Fitting a nanobody to a bleomycin resistance protein

The starting design is a 120-residue nanobody that sits against a bleomycin resistance protein from Gammaproteobacteria, touching it with all three of its binding loops, the CDRs.

Target sequence: MSLRVVPELYCVDIDVSKHFYVDILGFSIKYQRPEEQFLFLTLDGVDLMLEGLNSEGRKWLTGDMNVPFGRGVNFQWDTNDIDNIYVRIQSLSPSSIYMELETKTYGCNDQLVTQKQFIVQDPNGYLFRFCEDS

Starting nanobody: QVQLVESGGGMVQPGGSLRLSCAASGFTFSRYHMSWVRRAPGKGPEWVSVISQFGIIISYADSVEGRFTISRDNAKNTLYLQMNSLKPEDTALYYCARVLNLINLDIDYWGQGTQVTVSS

Backbone model:
């Protein structure tokens, strides 16, 4: 069993977030507790938890929650299929693209590294930066 | 073709209220951010408010914050602007606009506008 970190993202509207992650991004529901507005989602080894901010139960909040959420954090999502993911999101939810697909070349020690990336914003404001190195 | 049709404008005294509507057709409304933009006589366009495609992220220009409320009904393909505590400075042609991204508020389509006139 490997150790991993699973983010829990609070949501203004759990049904809107469910649509975004499941129908637009393609996550599967690993399990859910609808009465608690809770979803555990998985896609290709990436796991996320979603929870409605106003649901009953214990919350682990660092302070007042004001939209947009996710202030001070973003999530890097490494992939080897970035062009197809970009086309999918552009077709299904073009306005969720926060930064268009770009290609940049960086010096890394004595070598050049080329990276493609784009950024998606979820309905609550959380940023996901999809990245693919060549 | 993309169509945005504004309605609800008119004449009102200072302190009054109006509700603007925008009927959208020719595209999947729920996939796009939307905005209100206004143009006062002799002036260039001024951004008023923006609402994200899901209705959750909302911003206002400082000049209208606290007085105007943007909303959307994705089931009815309609954008709204509730305008309260109207001032003569709010006199303008109000446009419904389709927004490509929230960072720089790029607009690719607008309607014909609806006139709002605030005078005693």
């Amino acid at each position: 069993m490997s150790l991993r970190v699973v983010p829990e993202l609070y949501c203004v509207d759990i049904d809107v977030s469910k649509h975004f992650y499941v129908d637009i991004l393609g996550f599967s529901i690993k399990y859910q507790r609808p009465e608690e507005q809770f979803l555990f989602l998985t896609l290709d080894g990436v796991d996320l938890m979603l929870e409605g901010l106003n649901s009953e139960g214990r919350k682990w909040l660092t302070g007042d929650m004001n939209v947009p959420f996710g202030r001070g954090v973003n999530f890097q999502w490494d992939t080897n299929d970035i062009d197809n993911i970009y086309v999918r999101i552009q077709s299904l939810s073009p306005s969720s693209i926060y930064m268009e697909l770009e290609t940049k070349t960086y010096g890394c020690n004595d070598q050049l590294v080329t990276q493609k990336q784009f950024i998606v914003q979820d309905p609550n404001g959380y940023l996901f930066r999809f990245c693919e190195d060549s | 073709q993309v169509q945005l049709v504004e309605s609800g404008g008119g004449m009102v005294q200072p302190g009054g209220s109006l509700r603007l509507s925008c009927a959208a057709s020719g595209f999947t409304f729920s996939r796009y951010h939307m905005s209100w933009v206004r143009r006062a006589p002799g002036k260039g366009p001024e951004w008023v408010s923006v609402i994200s495609q899901f209705g959750i992220i909302i911003s206002y220009a400082d000049s209208v914050e606290g007085r105007f409320t943007i909303s959307r009904d994705n089931a009815k393909n309609t954008l709204y602007l509730q305008m309260n505590s109207l001032k003569p400075e709010d006199t303008a042609l109000y446009y419904c606009a389709r927004v490509l991204n929230l960072i720089n508020l790029d607009i690719d389509y607008w309607g014909q506008g609806t006139q709002v006139t605030v005078s005693s």

Residues are numbered sequentially along each chain, not by an antibody scheme. In CDR1, Arg31 and His33 hydrogen-bond to the target around its helical Ser95. In CDR2, Gln53 bonds to target Ser93 and Ser96, while Phe54, Ile56 and Ile57 cover a hydrophobic patch formed by target Val12, Val16, Phe20, Val67, Pro68 and Pro123. In CDR3, Ile103 rests against target Tyr98.

All structures and binding changes here are computer predictions, not laboratory measurements. Each variant is built on the running best, which is initially the starting design.

With p.Arg31Gly and p.Gln53His, the binder is expected to bind about as tightly as the start. Gly31 gives up arginine's hydrogen bond to the backbone of target Ser91 but bonds backbone to backbone with Ser95. His53 keeps both of glutamine's serine partners, which may explain the tie. Neither mutation is kept.

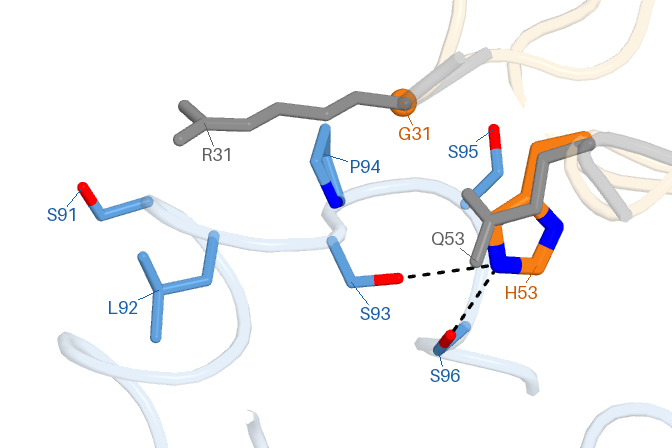
Close-up of p.Arg31Gly and p.Gln53His, with old side chains gray, new ones orange and target Ser91 through Ser96 blue. Each close-up shows one of several predicted models, with close polar atoms joined by dashes; the text counts only contacts that most of the models share.

The p.Arg31Thr variant is predicted to bind about as strongly as the running best. Threonine trades the bond to target Ser91 for contact with Pro94, apparently an even exchange. The starting design stays.

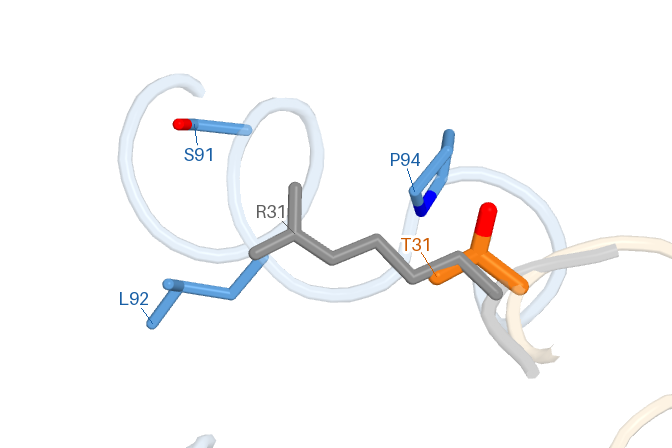
The p.Arg31Thr mutation beside target Ser91, Leu92 and Pro94.

For p.Tyr32His, the computed verdict is a roughly equivalent binder. Either ring at this CDR1 position only grazes target Ser95, so there seems little to gain or lose. Tyr32 remains.

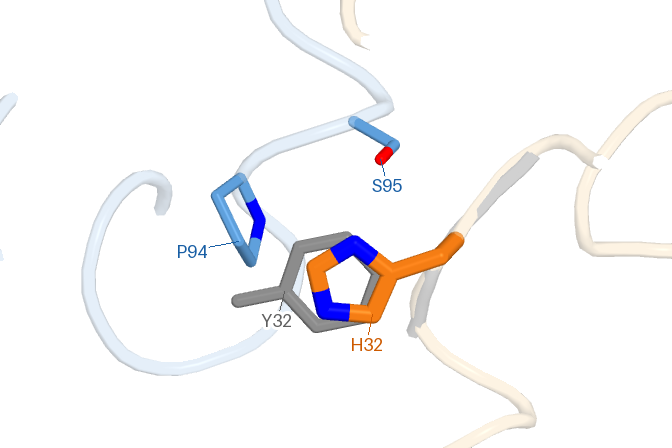
The p.Tyr32His mutation beside target Pro94 and Ser95.

Predicted binding after p.Gln53Thr is far worse than that of the running best. The variant has no reliable placement on the target, so its contacts are unknown. Threonine is shorter than glutamine and branches near the backbone, so it plausibly cannot bridge target Ser93 and Ser96. Gln53 stays.

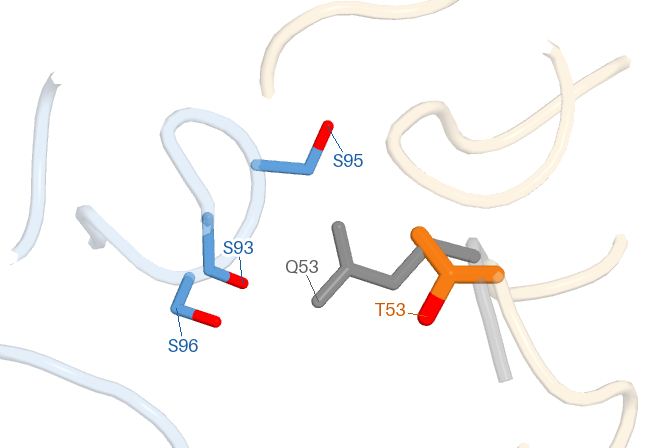
The p.Gln53Thr mutation with target Ser93, Ser95 and Ser96.

With p.Arg31Thr and p.Asp106Arg, the binder is expected to bind more tightly. Thr31 meets target Pro94, and both it and His33 gain backbone hydrogen bonds to Ser95. In CDR3, Asp106 has no lasting partner, whereas Arg106 just reaches target Glu100. Since p.Arg31Thr alone is neutral, the gain probably depends on Arg106, perhaps because a positive charge replaces a negative one near that glutamate. Both mutations carry forward.

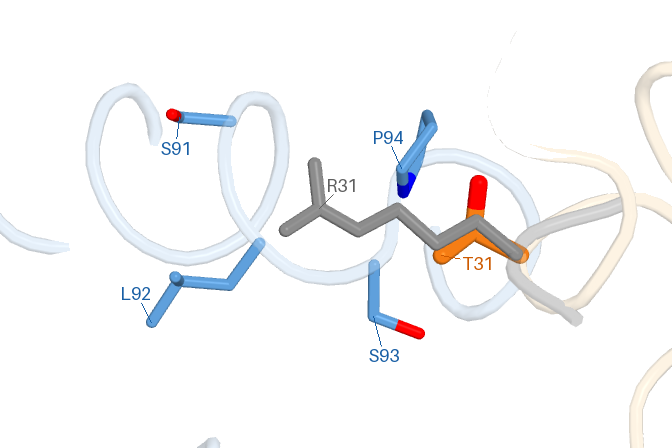
The p.Arg31Thr mutation with target Ser91 through Pro94.

The p.Ile57Glu variant is predicted to bind far more weakly and is dropped. Isoleucine lies against target Val67 and Pro68, while the glutamate variant yields no trustworthy complex. The likely cost is pushing a charge onto a nonpolar surface.

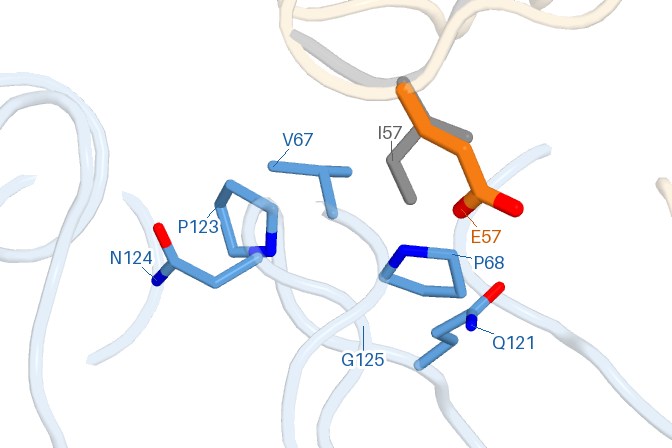
The p.Ile57Glu mutation with target Val67, Pro68, Gln121 and Pro123.

For p.Gln53Asp with p.Ile57Leu, the modelled verdict is an impaired binder. Asp53 touches target Ser95 but loses the bonds to Ser93 and Ser96. Leu57 keeps isoleucine's partners and adds target Asn124 and Gly125, although binder Ile56 slips off Val67. The missing hydrogen bonds look the likelier cause, but the two effects cannot be separated. Neither mutation is kept.

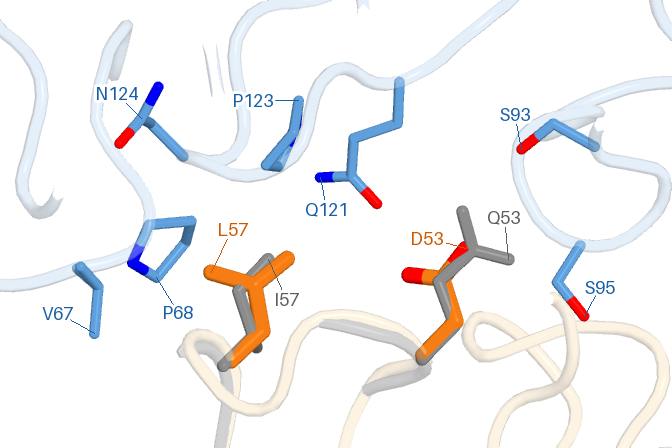
The p.Gln53Asp and p.Ile57Leu mutations with target Val67, Pro68, Ser93, Ser95 and Asn124.

Computed binding after p.His33Ser, p.Phe54Glu and p.Ile57Gln is far worse, and the variant is discarded. No dependable binding geometry emerges. The mutations remove the histidine that holds target Ser95, the phenyl ring on Val16, Phe20 and Pro123, and the isoleucine on Val67 and Pro68. Polar replacements probably suit the hydrophobic patch poorly, though no single mutation can be blamed.

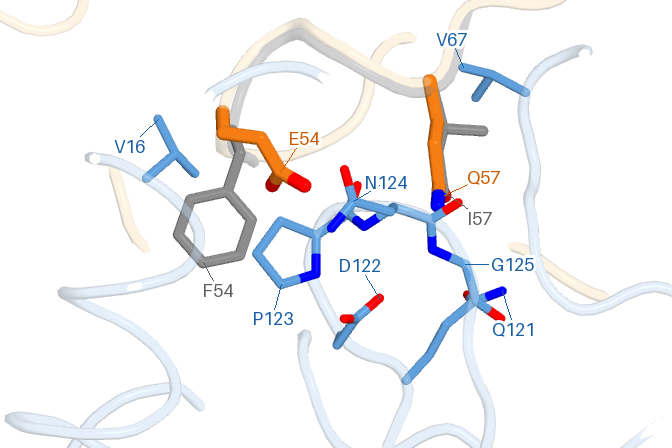
The p.Phe54Glu and p.Ile57Gln mutations, overlaid on the earlier design's pose, with target Val16, Val67 and Gln121 through Gly125.

With p.Phe54Trp, p.Ile103Met and p.Arg106Lys, the binder is expected to bind about as tightly as the running best. Trp54 keeps phenylalanine's contacts and adds target Asp122, Met103 still leans on Tyr98, and Lys106 loses the faint touch on Glu100. Each swap preserves the side chain's general character, which may be why little changes. None is adopted.

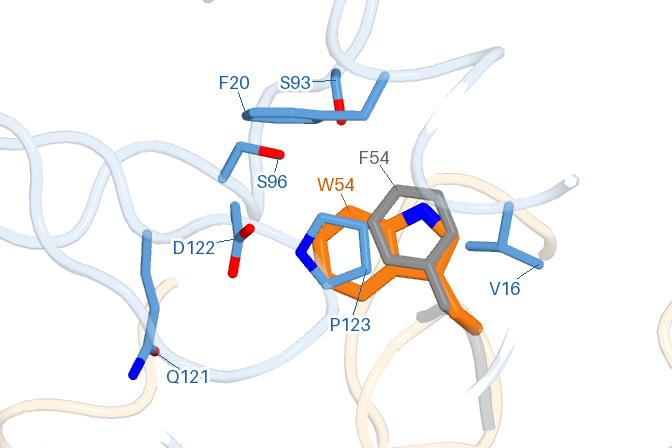
The p.Phe54Trp mutation with target Val16, Phe20, Asp122 and Pro123.

The p.Thr31Leu variant is predicted to match the running best, more or less. Leu31 keeps a backbone bond to target Ser95, but other CDR1 backbone bonds to that serine disappear, as do the contacts of binder positions 31 and 32 with Pro94. The contacts do not explain why this costs so little. Thr31 stays.

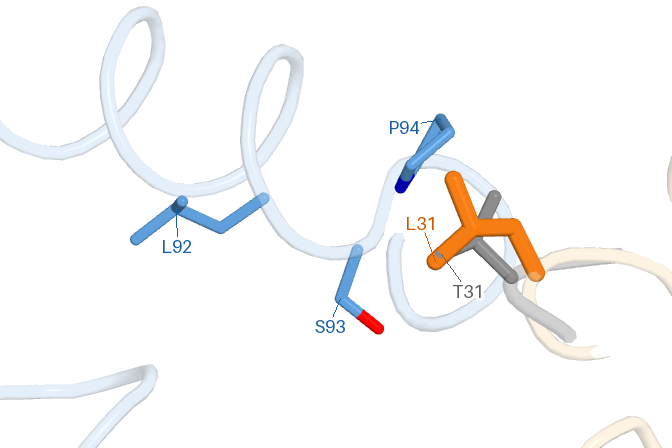
The p.Thr31Leu mutation beside target Leu92, Ser93 and Pro94.

For p.Ile57Met, p.Leu100Val and p.Ile103Arg, the computed verdict is an improved binder. Flexible, nonpolar Met57 keeps target Val67 and exchanges Pro68 for Gln121, Asn124 and Gly125. In CDR3, Val100 makes a backbone bond to target Ser95, which leucine only skims. Arg103 maintains the contact with target Tyr98 and also bonds to its backbone. Elsewhere, binder Phe54 reaches His19, and Arg106 forms a salt bridge with target Glu100. Credit belongs to the set, and all three carry forward.

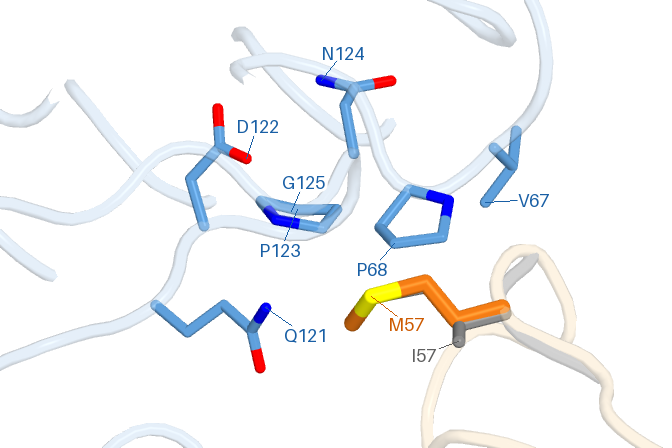
The p.Ile57Met mutation with target Val67, Pro68 and Gln121 through Gly125.

Predicted binding after p.Asn101Asp and p.Arg103His is worse than that of the running best. In CDR3, Asn101 brushes target Ile97 and Tyr98, while Asp101 finds no consistent partner. His103 still touches target Tyr98 and bonds to it, but no longer to its backbone. CDR1 also loses its Pro94 contacts and a backbone bond to Ser95. Together the mutations make CDR3 more negative, which may be unwelcome near target Glu100. Both are dropped.

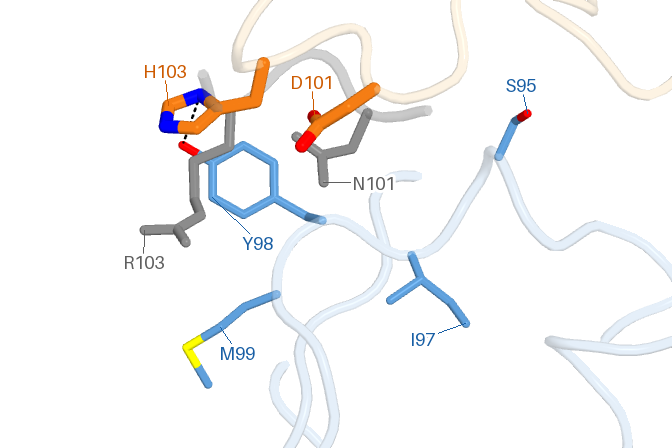
The p.Asn101Asp and p.Arg103His mutations with target Ser95, Ile97, Tyr98 and Met99.

With p.Gln53Asn, p.Ile56Tyr and p.Arg103Lys, the binder is expected to bind far less tightly. Its position on the target becomes uncertain, so explanations are tentative. Asparagine may fall short of target Ser93, tyrosine may crowd isoleucine's place among Val12, Val16, Val67 and Pro123, and lysine may miss arginine's bond to Tyr98. The running best is unchanged.

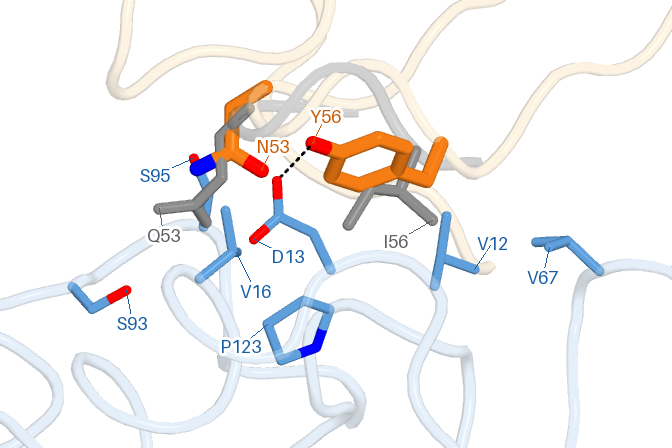
The p.Gln53Asn and p.Ile56Tyr mutations with target Val12, Val16, Val67, Ser93 and Pro123.

The p.Val100Phe variant is predicted to bind more strongly than the running best. Binder Phe100 keeps valine's backbone bond to target Ser95, and its larger side chain now lies against target Glu100. This mutation comes alone, and the extra contact surface is a reasonable explanation for the gain. It is kept.

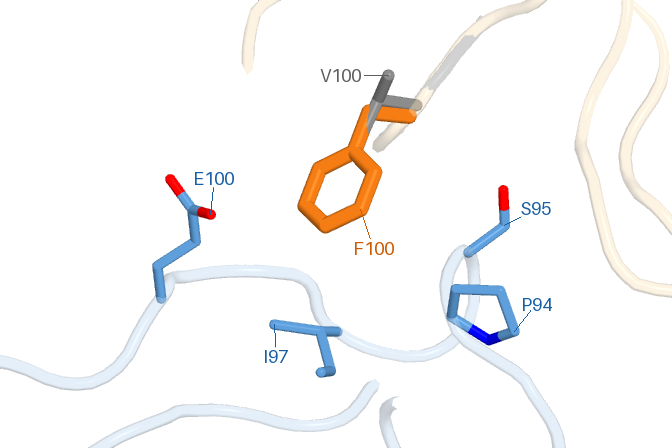
The p.Val100Phe mutation with target Pro94, Ser95, Ile97 and Glu100.

For p.Gln53His with p.Arg103Glu, the modelled verdict is an impaired binder. His53 touches target Ser95 and still bonds to Ser96, but loses Ser93 and the Ser96 backbone. Glu103 keeps target Tyr98 but loses the Met99 contact that arginine makes in the running best. Binder Val99 and Phe100 also lose their backbone bonds to Ser95. Histidine is tolerated in the first variant, so suspicion leans toward the charge reversal, although the backgrounds differ. Neither mutation is kept.

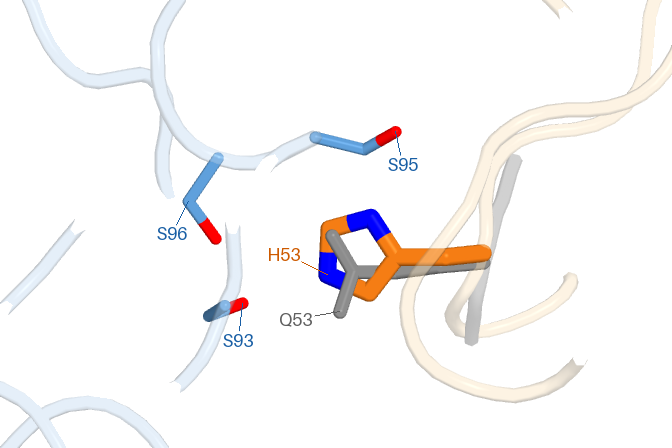
The p.Gln53His mutation with target Ser93, Ser95 and Ser96.

The best design overall carries p.Arg31Thr, p.Ile57Met, p.Leu100Phe, p.Ile103Arg and p.Asp106Arg. It is predicted to bind far better than the start, with a confidently modelled interface.

Final nanobody: QVQLVESGGGMVQPGGSLRLSCAASGFTFSTYHMSWVRRAPGKGPEWVSVISQFGIMISYADSVEGRFTISRDNAKNTLYLQMNSLKPEDTALYYCARVFNLRNLRIDYWGQGTQVTVSS

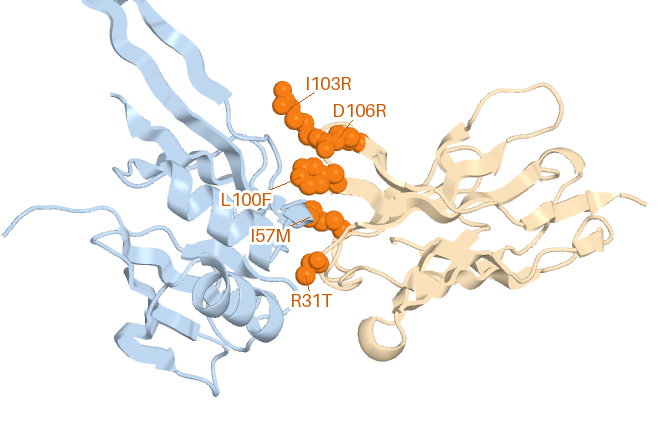
The whole final complex, with the target pale blue, the binder pale orange and side chains that differ from the start as orange spheres.

The predictions favor a binder that engages three parts of this target. The first is the serine cluster at 93, 95 and 96, held by binder Gln53, His33 and the backbone at positions 31, 99 and 100. Position 53 seems to need a polar side chain with reach, since every variant with threonine, aspartate or asparagine there does worse. Binder positions 31 and 32 are more forgiving.

The second is the hydrophobic patch around target Val16, Val67 and Pro123. Here the favored binder has an aromatic ring at 54, isoleucine at 56 and a nonpolar chain such as methionine at 57.

The third runs from target Tyr98 to Glu100, where the best design offers phenylalanine at 100, asparagine at 101 and arginines at 103 and 106. The clearest things to avoid are threonine at binder position 53 and glutamate at 57. Acidic residues at 54, 101 or 103 and tyrosine at 56 also look unfavorable, though they appear only alongside other mutations.